User: The target is methylated-DNA--protein-cysteine methyltransferase from a Bdellovibrionales bacterium.

Target sequence: MKYKSNILQTPIGKISVYASEEGVREIRFHNHKKEVLTSLHQEALAQLEEYFRGRRQVFELPLSIKGTDFQVRVWDCLRGLGFGETTNYGSIAHSVGSPRASRAVGNAVGRNPLPIVIPCHRVLHAGGGIGGFSGGLSKKRWLLNHETFRSPISRPGAISLVSVGI

Starting minibinder: QDDWFESDDDEIEMLANTIRTFLESRAEIERRLAQVPPSDKAERADLEEKLRMIAKWFGETAPEFNEVARKRAKQ

Here is the predicted structure of the unmutated complex.
Amino acid sequence: MKYKSNILQTPIGKISVYASEEGVREIRFHNHKKEVLTSLHQEALAQLEEYFRGRRQVFELPLSIKGTDFQVRVWDCLRGLGFGETTNYGSIAHSVGSPRASRAVGNAVGRNPLPIVIPCHRVLHAGGGIGGFSGGLSKKRWLLNHETFRSPISRPGAISLVSVGI
Amino acid sequence: QDDWFESDDDEIEMLANTIRTFLESRAEIERRLAQVPPSDKAERADLEEKLRMIAKWFGETAPEFNEVARKRAKQ
Repeated sequence: MKYKSNILQTPIGKISVYASEEGVREIRFHNHKKEVLTSLHQEALAQLEEYFRGRRQVFELPLSIKGTDFQVRVWDCLRGLGFGETTNYGSIAHSVGSPRASRAVGNAVGRNPLPIVIPCHRVLHAGGGIGGFSGGLSKKRWLLNHETFRSPISRPGAISLVSVGI
Repeated sequence: QDDWFESDDDEIEMLANTIRTFLESRAEIERRLAQVPPSDKAERADLEEKLRMIAKWFGETAPEFNEVARKRAKQ
């Protein structure tokens, strides 16, 4: 077993992973509690470390998350965003079949139980503003920079708020 | 506006670390640009776009740093 704790030191500070036999259920930036480690914890911590070291762009983990039907639809939509890809709250609202619900989408994005793994940091305001992030904007900026620096230079088919601003 | 995962006493350190990472990323892309032949216009354009995107992520970092420092000074 490589990891001794469910709390991992990263370039964005300590993060903690919580998991059951059914899947990874929560990632926290604060209020860390120790948890008995399983093989799933070992795998999740390894993938997170690989991500932060720039060796992983896609997470392959079973997830066990609970929320309203709307929240789950939003989070599933976020899981479709690729490494270094960004979108906006309005585009998510269209994708989940509630095109006038950008504010409700923002709420659901902010309640994401698995930041980083479910990439809520990739959602921006339509005007190009950074938007919110549950771990604070410094962490969001770090994640976006990390992914931009390490991503392919161009992304076929993506609709970008930056493109609209050019 | 999101206080759910509020940072502890390391807000200034986290912001400083984010600025450091931005400067390192920028320097590396600029180094790559210096090595790309002028004739490779596609690669140059792509690296320049990365610089614009990274600068966008950090465009208001100085005001954000001052805001955090001001809040800490009042506590």

Reply: All structures and outcomes here are computed predictions, not measurements.

User: What do F5H and E28L do together?

Reply: The modelled interface deteriorates sharply. In the starting design, loop residue Phe5 makes a backbone hydrogen bond with the target's His30, and Glu28 in helix 1 lies against target Phe149. The mutant has no reliable pose, so neither mutation can be singled out.

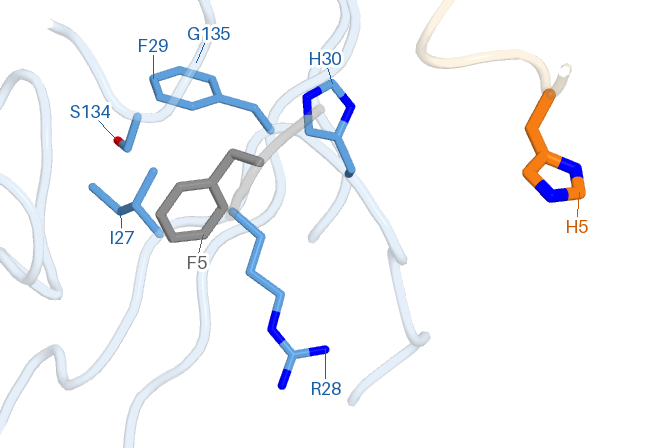
F5H overlaid on the earlier pose near target Phe29, His30 and Ser134, with the old side chain gray, the new one orange and target residues blue. In every panel, a dashed line is a polar contact in that particular model; the description keeps to bonds found in a majority of the models.

User: What about K56Y with E64L, in helix 2?

Reply: This design underperforms badly in silico. Lys56 rests on the target's Gly128, and Glu64 forms a salt bridge with target Arg141. Leucine cannot pair with that charge, which may contribute, but the new binding geometry is uncertain.

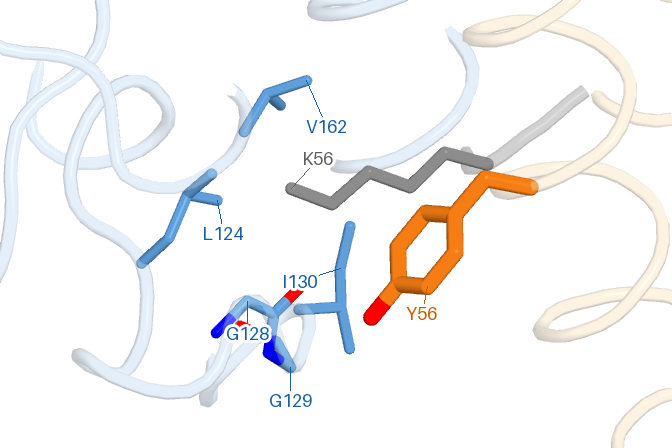
K56Y overlaid on the earlier pose near target Leu124, Gly128 and Ile130.

User: And D2N with R32L?

Reply: The modelled interaction gets weaker. Loop residue Asp2 touches target Ser134, while Arg32 in helix 1 has no lasting partner on the target. Both mutations remove a charge, but without a dependable pose the cause stays open.

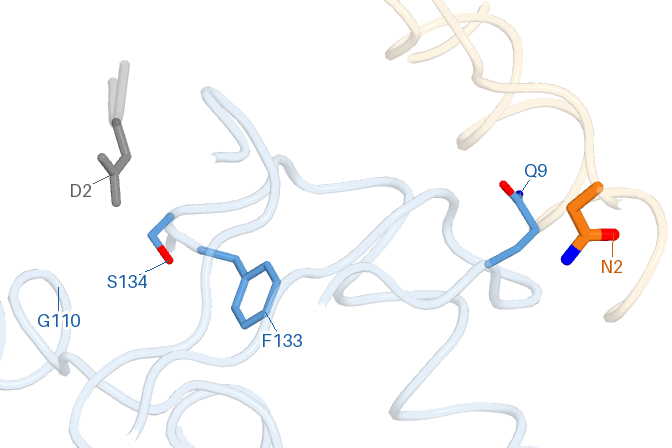
D2N overlaid on the earlier pose near target Phe133 and Ser134.

User: How do F22W and K50D fare?

Reply: They are expected to hurt a great deal. Phe22 in helix 1 only grazes target Asn145. Lys50 in helix 2 hydrogen-bonds to the backbone of target Phe149 and Ser151 and leans on Ile153. Aspartate is shorter and cannot donate to backbone carbonyls, a possible cost, though the mutant cannot be placed reliably and the added tryptophan may matter too.

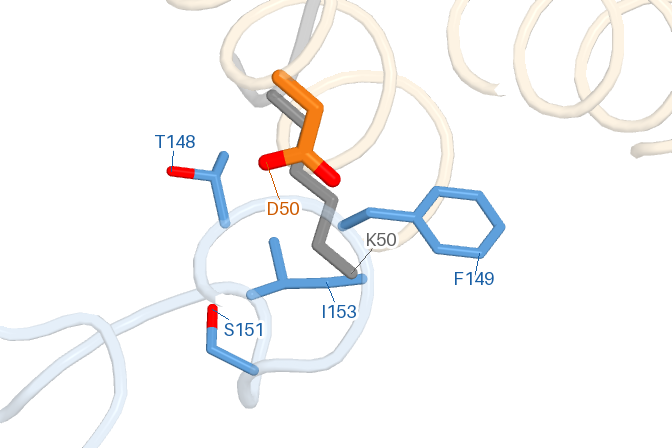
K50D overlaid on the earlier pose near target Phe149, Ser151 and Ile153.

User: What does A55N do alone?

Reply: It underperforms in silico. Ala55 has no persistent target contact, and the mutant's pose is uncertain, so contacts offer no explanation. Asparagine suits helices less well than alanine and might unsettle helix 2.

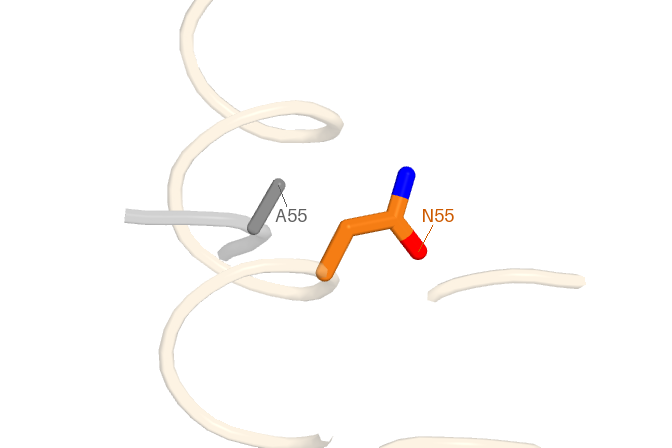
A55N, with no target residue near enough to be drawn.

User: And E6L, in the N-terminal loop?

Reply: The modelled interaction gets much weaker. Glu6 merely brushes target His30, too little to explain such a drop, and no trustworthy pose emerges with leucine. The starting design remains the template.

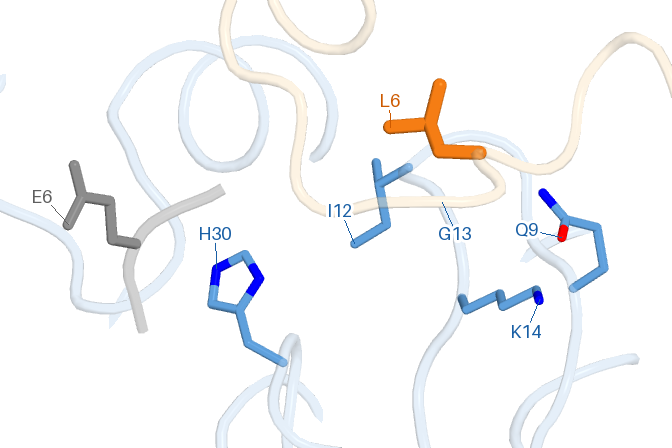
E6L overlaid on the earlier pose near target Lys14 and His30.

User: What happens with T21S and W57F?

Reply: The modelled interface improves, and this design becomes the template. In helix 1, Thr21 touches and hydrogen-bonds to target Trp142, whereas Ser21 bonds to Asn145. In helix 2, Trp57 contacts target Leu124, Leu144 and Asn145 and hydrogen-bonds with Arg141 and Thr148. Phe57 instead sits against Ile130, Arg141 and Leu144.

The binder shifts, bringing its Phe22 onto target Arg141 while its Glu28 and Asp46 lose their contacts. Smaller side chains may let the helices seat better, but the credit belongs to the pair.

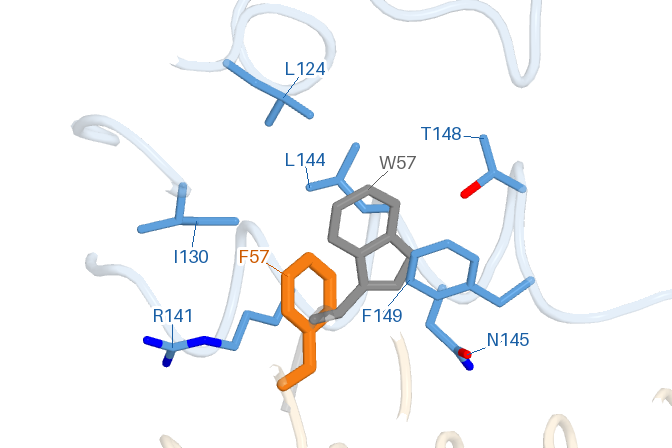
W57F among target Leu124, Ile130, Arg141, Leu144 and Thr148.

User: What does R32Y do to that template?

Reply: The modelled interaction is essentially unchanged, so the template stays. Arg32 lies near the target's Arg155. Tyrosine removes that like-charge pairing but finds no stable contact as the pose moves, suggesting the repulsion costs little.

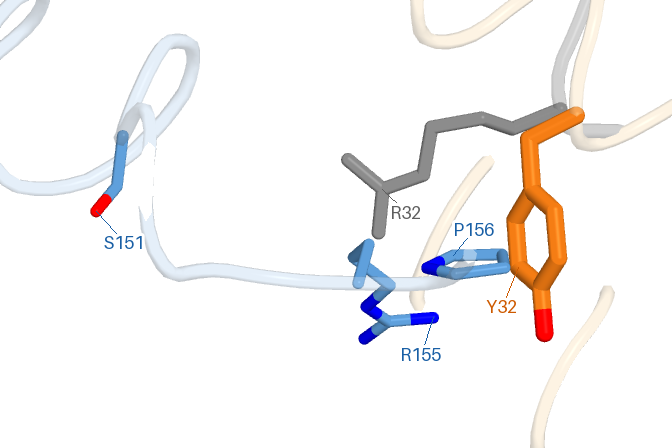
R32Y near target Ser151, Arg155 and Pro156.

User: How about M14L with K56R?

Reply: This design outperforms the template in silico and replaces it. Met14 in helix 1 contacts target Ile12 and Ser138; Leu14 keeps both and reaches Lys139. Lys56 hydrogen-bonds to the backbone of target Gly128, which Arg56 only skims in the adjusted pose. Leucine may fit this partly nonpolar patch better, although its effect is not isolated.

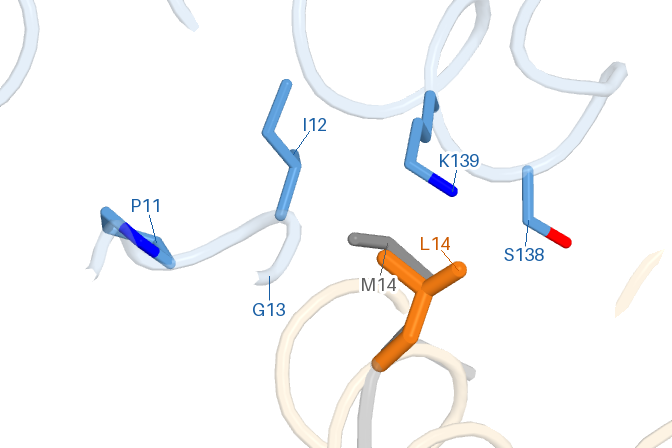
M14L beside target Ile12, Ser138 and Lys139.

User: What follows from K50E and E64Q?

Reply: The modelled interface deteriorates severely. Lys50 now lies against target Thr148 and Phe149, while Glu64 hardly reaches Ser138. The mutant gives no credible pose. Both designs with an acid at position 50 fare poorly, hinting that negative charge is unwelcome at this end of the target helix, but each carries a second mutation.

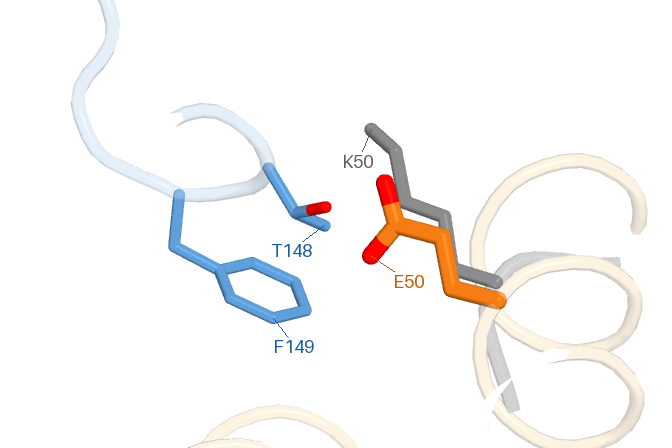
K50E overlaid on the earlier pose near target Thr148 and Phe149.

User: And T18I, in helix 1?

Reply: The modelled interaction gets much stronger, making this the new template. Thr18 touches target Trp142, and Ile18 touches both Trp142 and Ser138. Replacing a hydroxyl with a larger hydrocarbon group plausibly covers the tryptophan ring better.

The pose also moves. The binder's Leu14 leaves target Ser138 and Lys139, but its N-terminal loop gains a hold: Trp4 lies against target Lys34 with a backbone-to-backbone hydrogen bond, and Phe5 meets Lys33. Part of the gain may come from there.

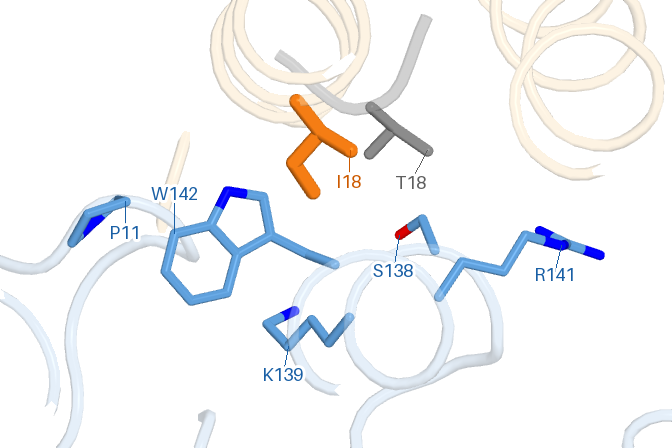
T18I beside target Ser138 and Trp142.

User: What does S25N do, further along that helix?

Reply: It is expected to hurt substantially. Like Ser25, Asn25 hydrogen-bonds to target Asn145 and touches Phe149. However, the binder shifts, and despite new helix 2 contacts, its Trp4 and Phe5 lose target Lys34 and Lys33. The larger side chain may not fit the template's arrangement.

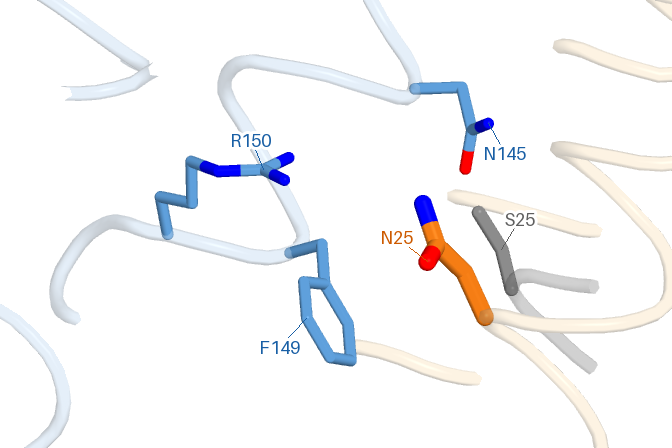
S25N beside target Asn145 and Phe149.

User: What if S25N comes with E64Q?

Reply: That also underperforms the template by a wide margin in silico. Asn25 keeps the serine's partners, while Gln64 retains a faint contact with target Ser138 and drops the one with Arg141. The pose moves and the Trp4 and Phe5 contacts vanish again. S25N alone does similar damage, so E64Q offers no evident rescue.

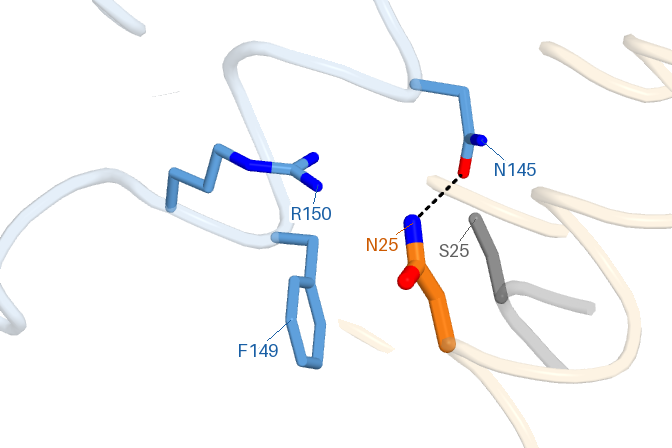
S25N, in the design with E64Q, beside target Asn145 and Phe149.

User: How do L14M and I18M compare with the template?

Reply: The modelled interaction is far weaker. Met14 adds target Gly13 to the leucine's contact with Ile12, and Met18 adds Ile12 and Lys139 to the isoleucine's Ser138 and Trp142. Yet the binder moves and its loop releases target Lys33 and Lys34. Flexible methionines may touch more residues while defining the pose less well than branched side chains.

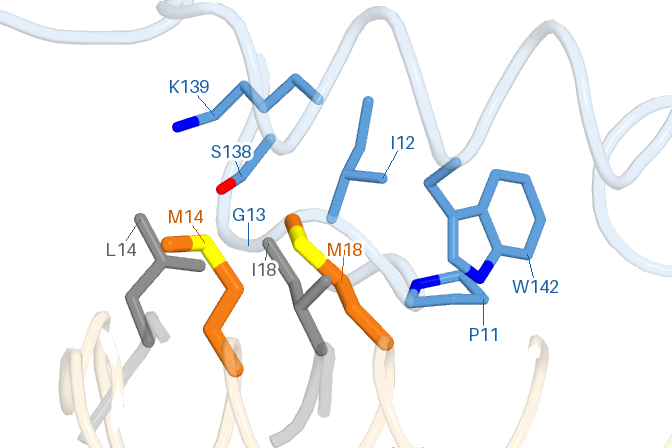
I18M and L14M near target Ile12, Gly13, Ser138, Lys139 and Trp142.

User: What about M53I, in helix 2?

Reply: The modelled interface deteriorates greatly. Met53 spans target Asn145, Thr148 and Leu161. Ile53 keeps Leu161 and adds Val162 but loses the other two, and the loop contacts of Trp4 and Phe5 also go. Isoleucine probably lacks the reach needed here.

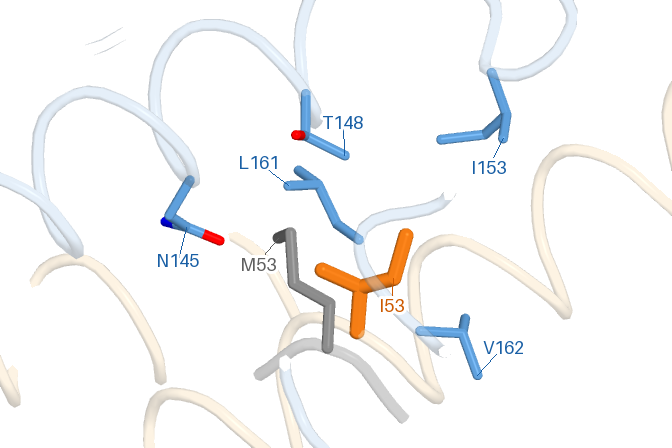
M53I near target Asn145, Thr148, Leu161 and Val162.

User: And D9M with E28G?

Reply: The pair is expected to hurt considerably. Loop residue Asp9 lies against target Gly13 and Lys14 and hydrogen-bonds to the Lys14 backbone, while Met9 only grazes Thr10, Pro11 and Gly13. Gly28 gives up the glutamate's contact with target Phe149 and may loosen helix 1. The pose changes, and Trp4 and Phe5 lose their lysine partners. Either mutation could be responsible.

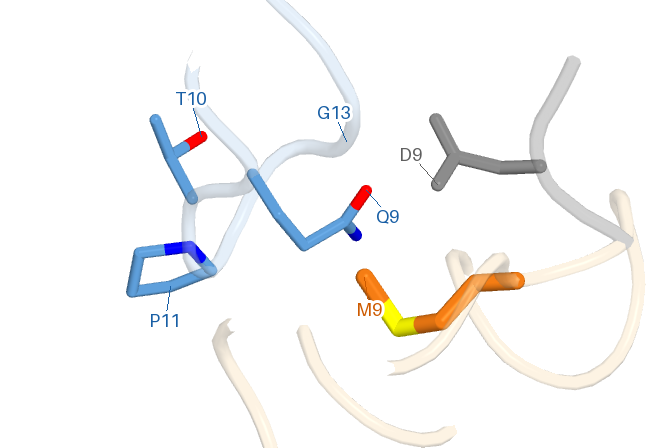
D9M near target Thr10, Pro11 and Gly13, with the old binder overlaid on the new pose.

User: What do N17V and M53Q do?

Reply: The modelled interaction gets much weaker. Asn17 hydrogen-bonds to the backbone of target Pro11, which valine's side chain cannot do; Val17 just brushes Pro11 and Trp142. Gln53 keeps only a marginal touch on target Thr148, perhaps being too polar to replace methionine. The binder shifts and its loop again leaves target Lys33 and Lys34. The two effects cannot be separated.

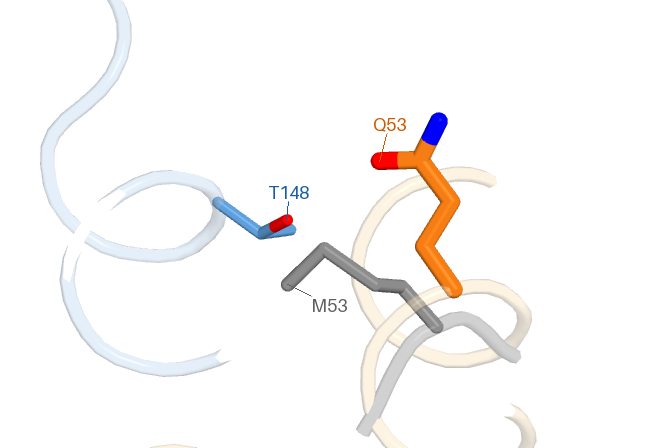
M53Q near target Thr148, with the old binder overlaid on the new pose.

User: Which design is best overall?

Reply: The template carrying M14L, T18I, T21S, K56R and W57F. It far outperforms the starting design in silico, with a confidently predicted interface.

Final sequence: QDDWFESDDDEIELLANIIRSFLESRAEIERRLAQVPPSDKAERADLEEKLRMIARFFGETAPEFNEVARKRAKQ

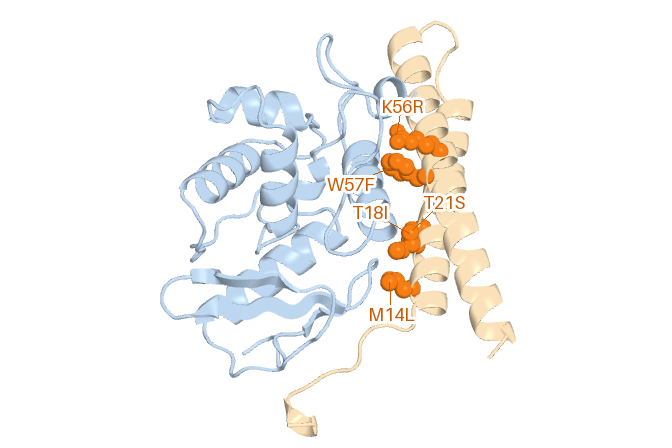
The final complex, with the target pale blue, the binder pale orange and side chains that differ from the start as orange spheres.

User: What does this target want from a binder?

Reply: The predictions favor close packing along the target helix from Ser138 to Phe149. In binder helix 1, that means branched hydrophobic side chains at 14 and 18, against target Ile12 and Trp142 respectively, and small polar ones at 21 and 25, bonding to Trp142 and Asn145. Asn17 bonds to the target's Pro11 backbone, and Phe22 rests on Arg141, Trp142 and Asn145.

In helix 2, they favor a long, unbranched, nonpolar residue at 53, phenylalanine at 57 against target Arg141 and Leu144, and Lys50 and Arg56 as hydrogen-bond donors to the target backbone. The binder's Glu60 pairs with target Arg141. In the loop, binder Glu6 and Asp9 engage target Lys14, while Trp4 and Phe5 hold Lys34 and Lys33, a hold lost in every weaker variant of the final design.

Single mutations argue against leucine at 6, asparagine at 25 or 55, and isoleucine at 53. Evidence from pairs, which is less certain, disfavors acids at 50 and methionines at 14 and 18. Extra local contacts are not expected to help when the rest of the binder loses its position.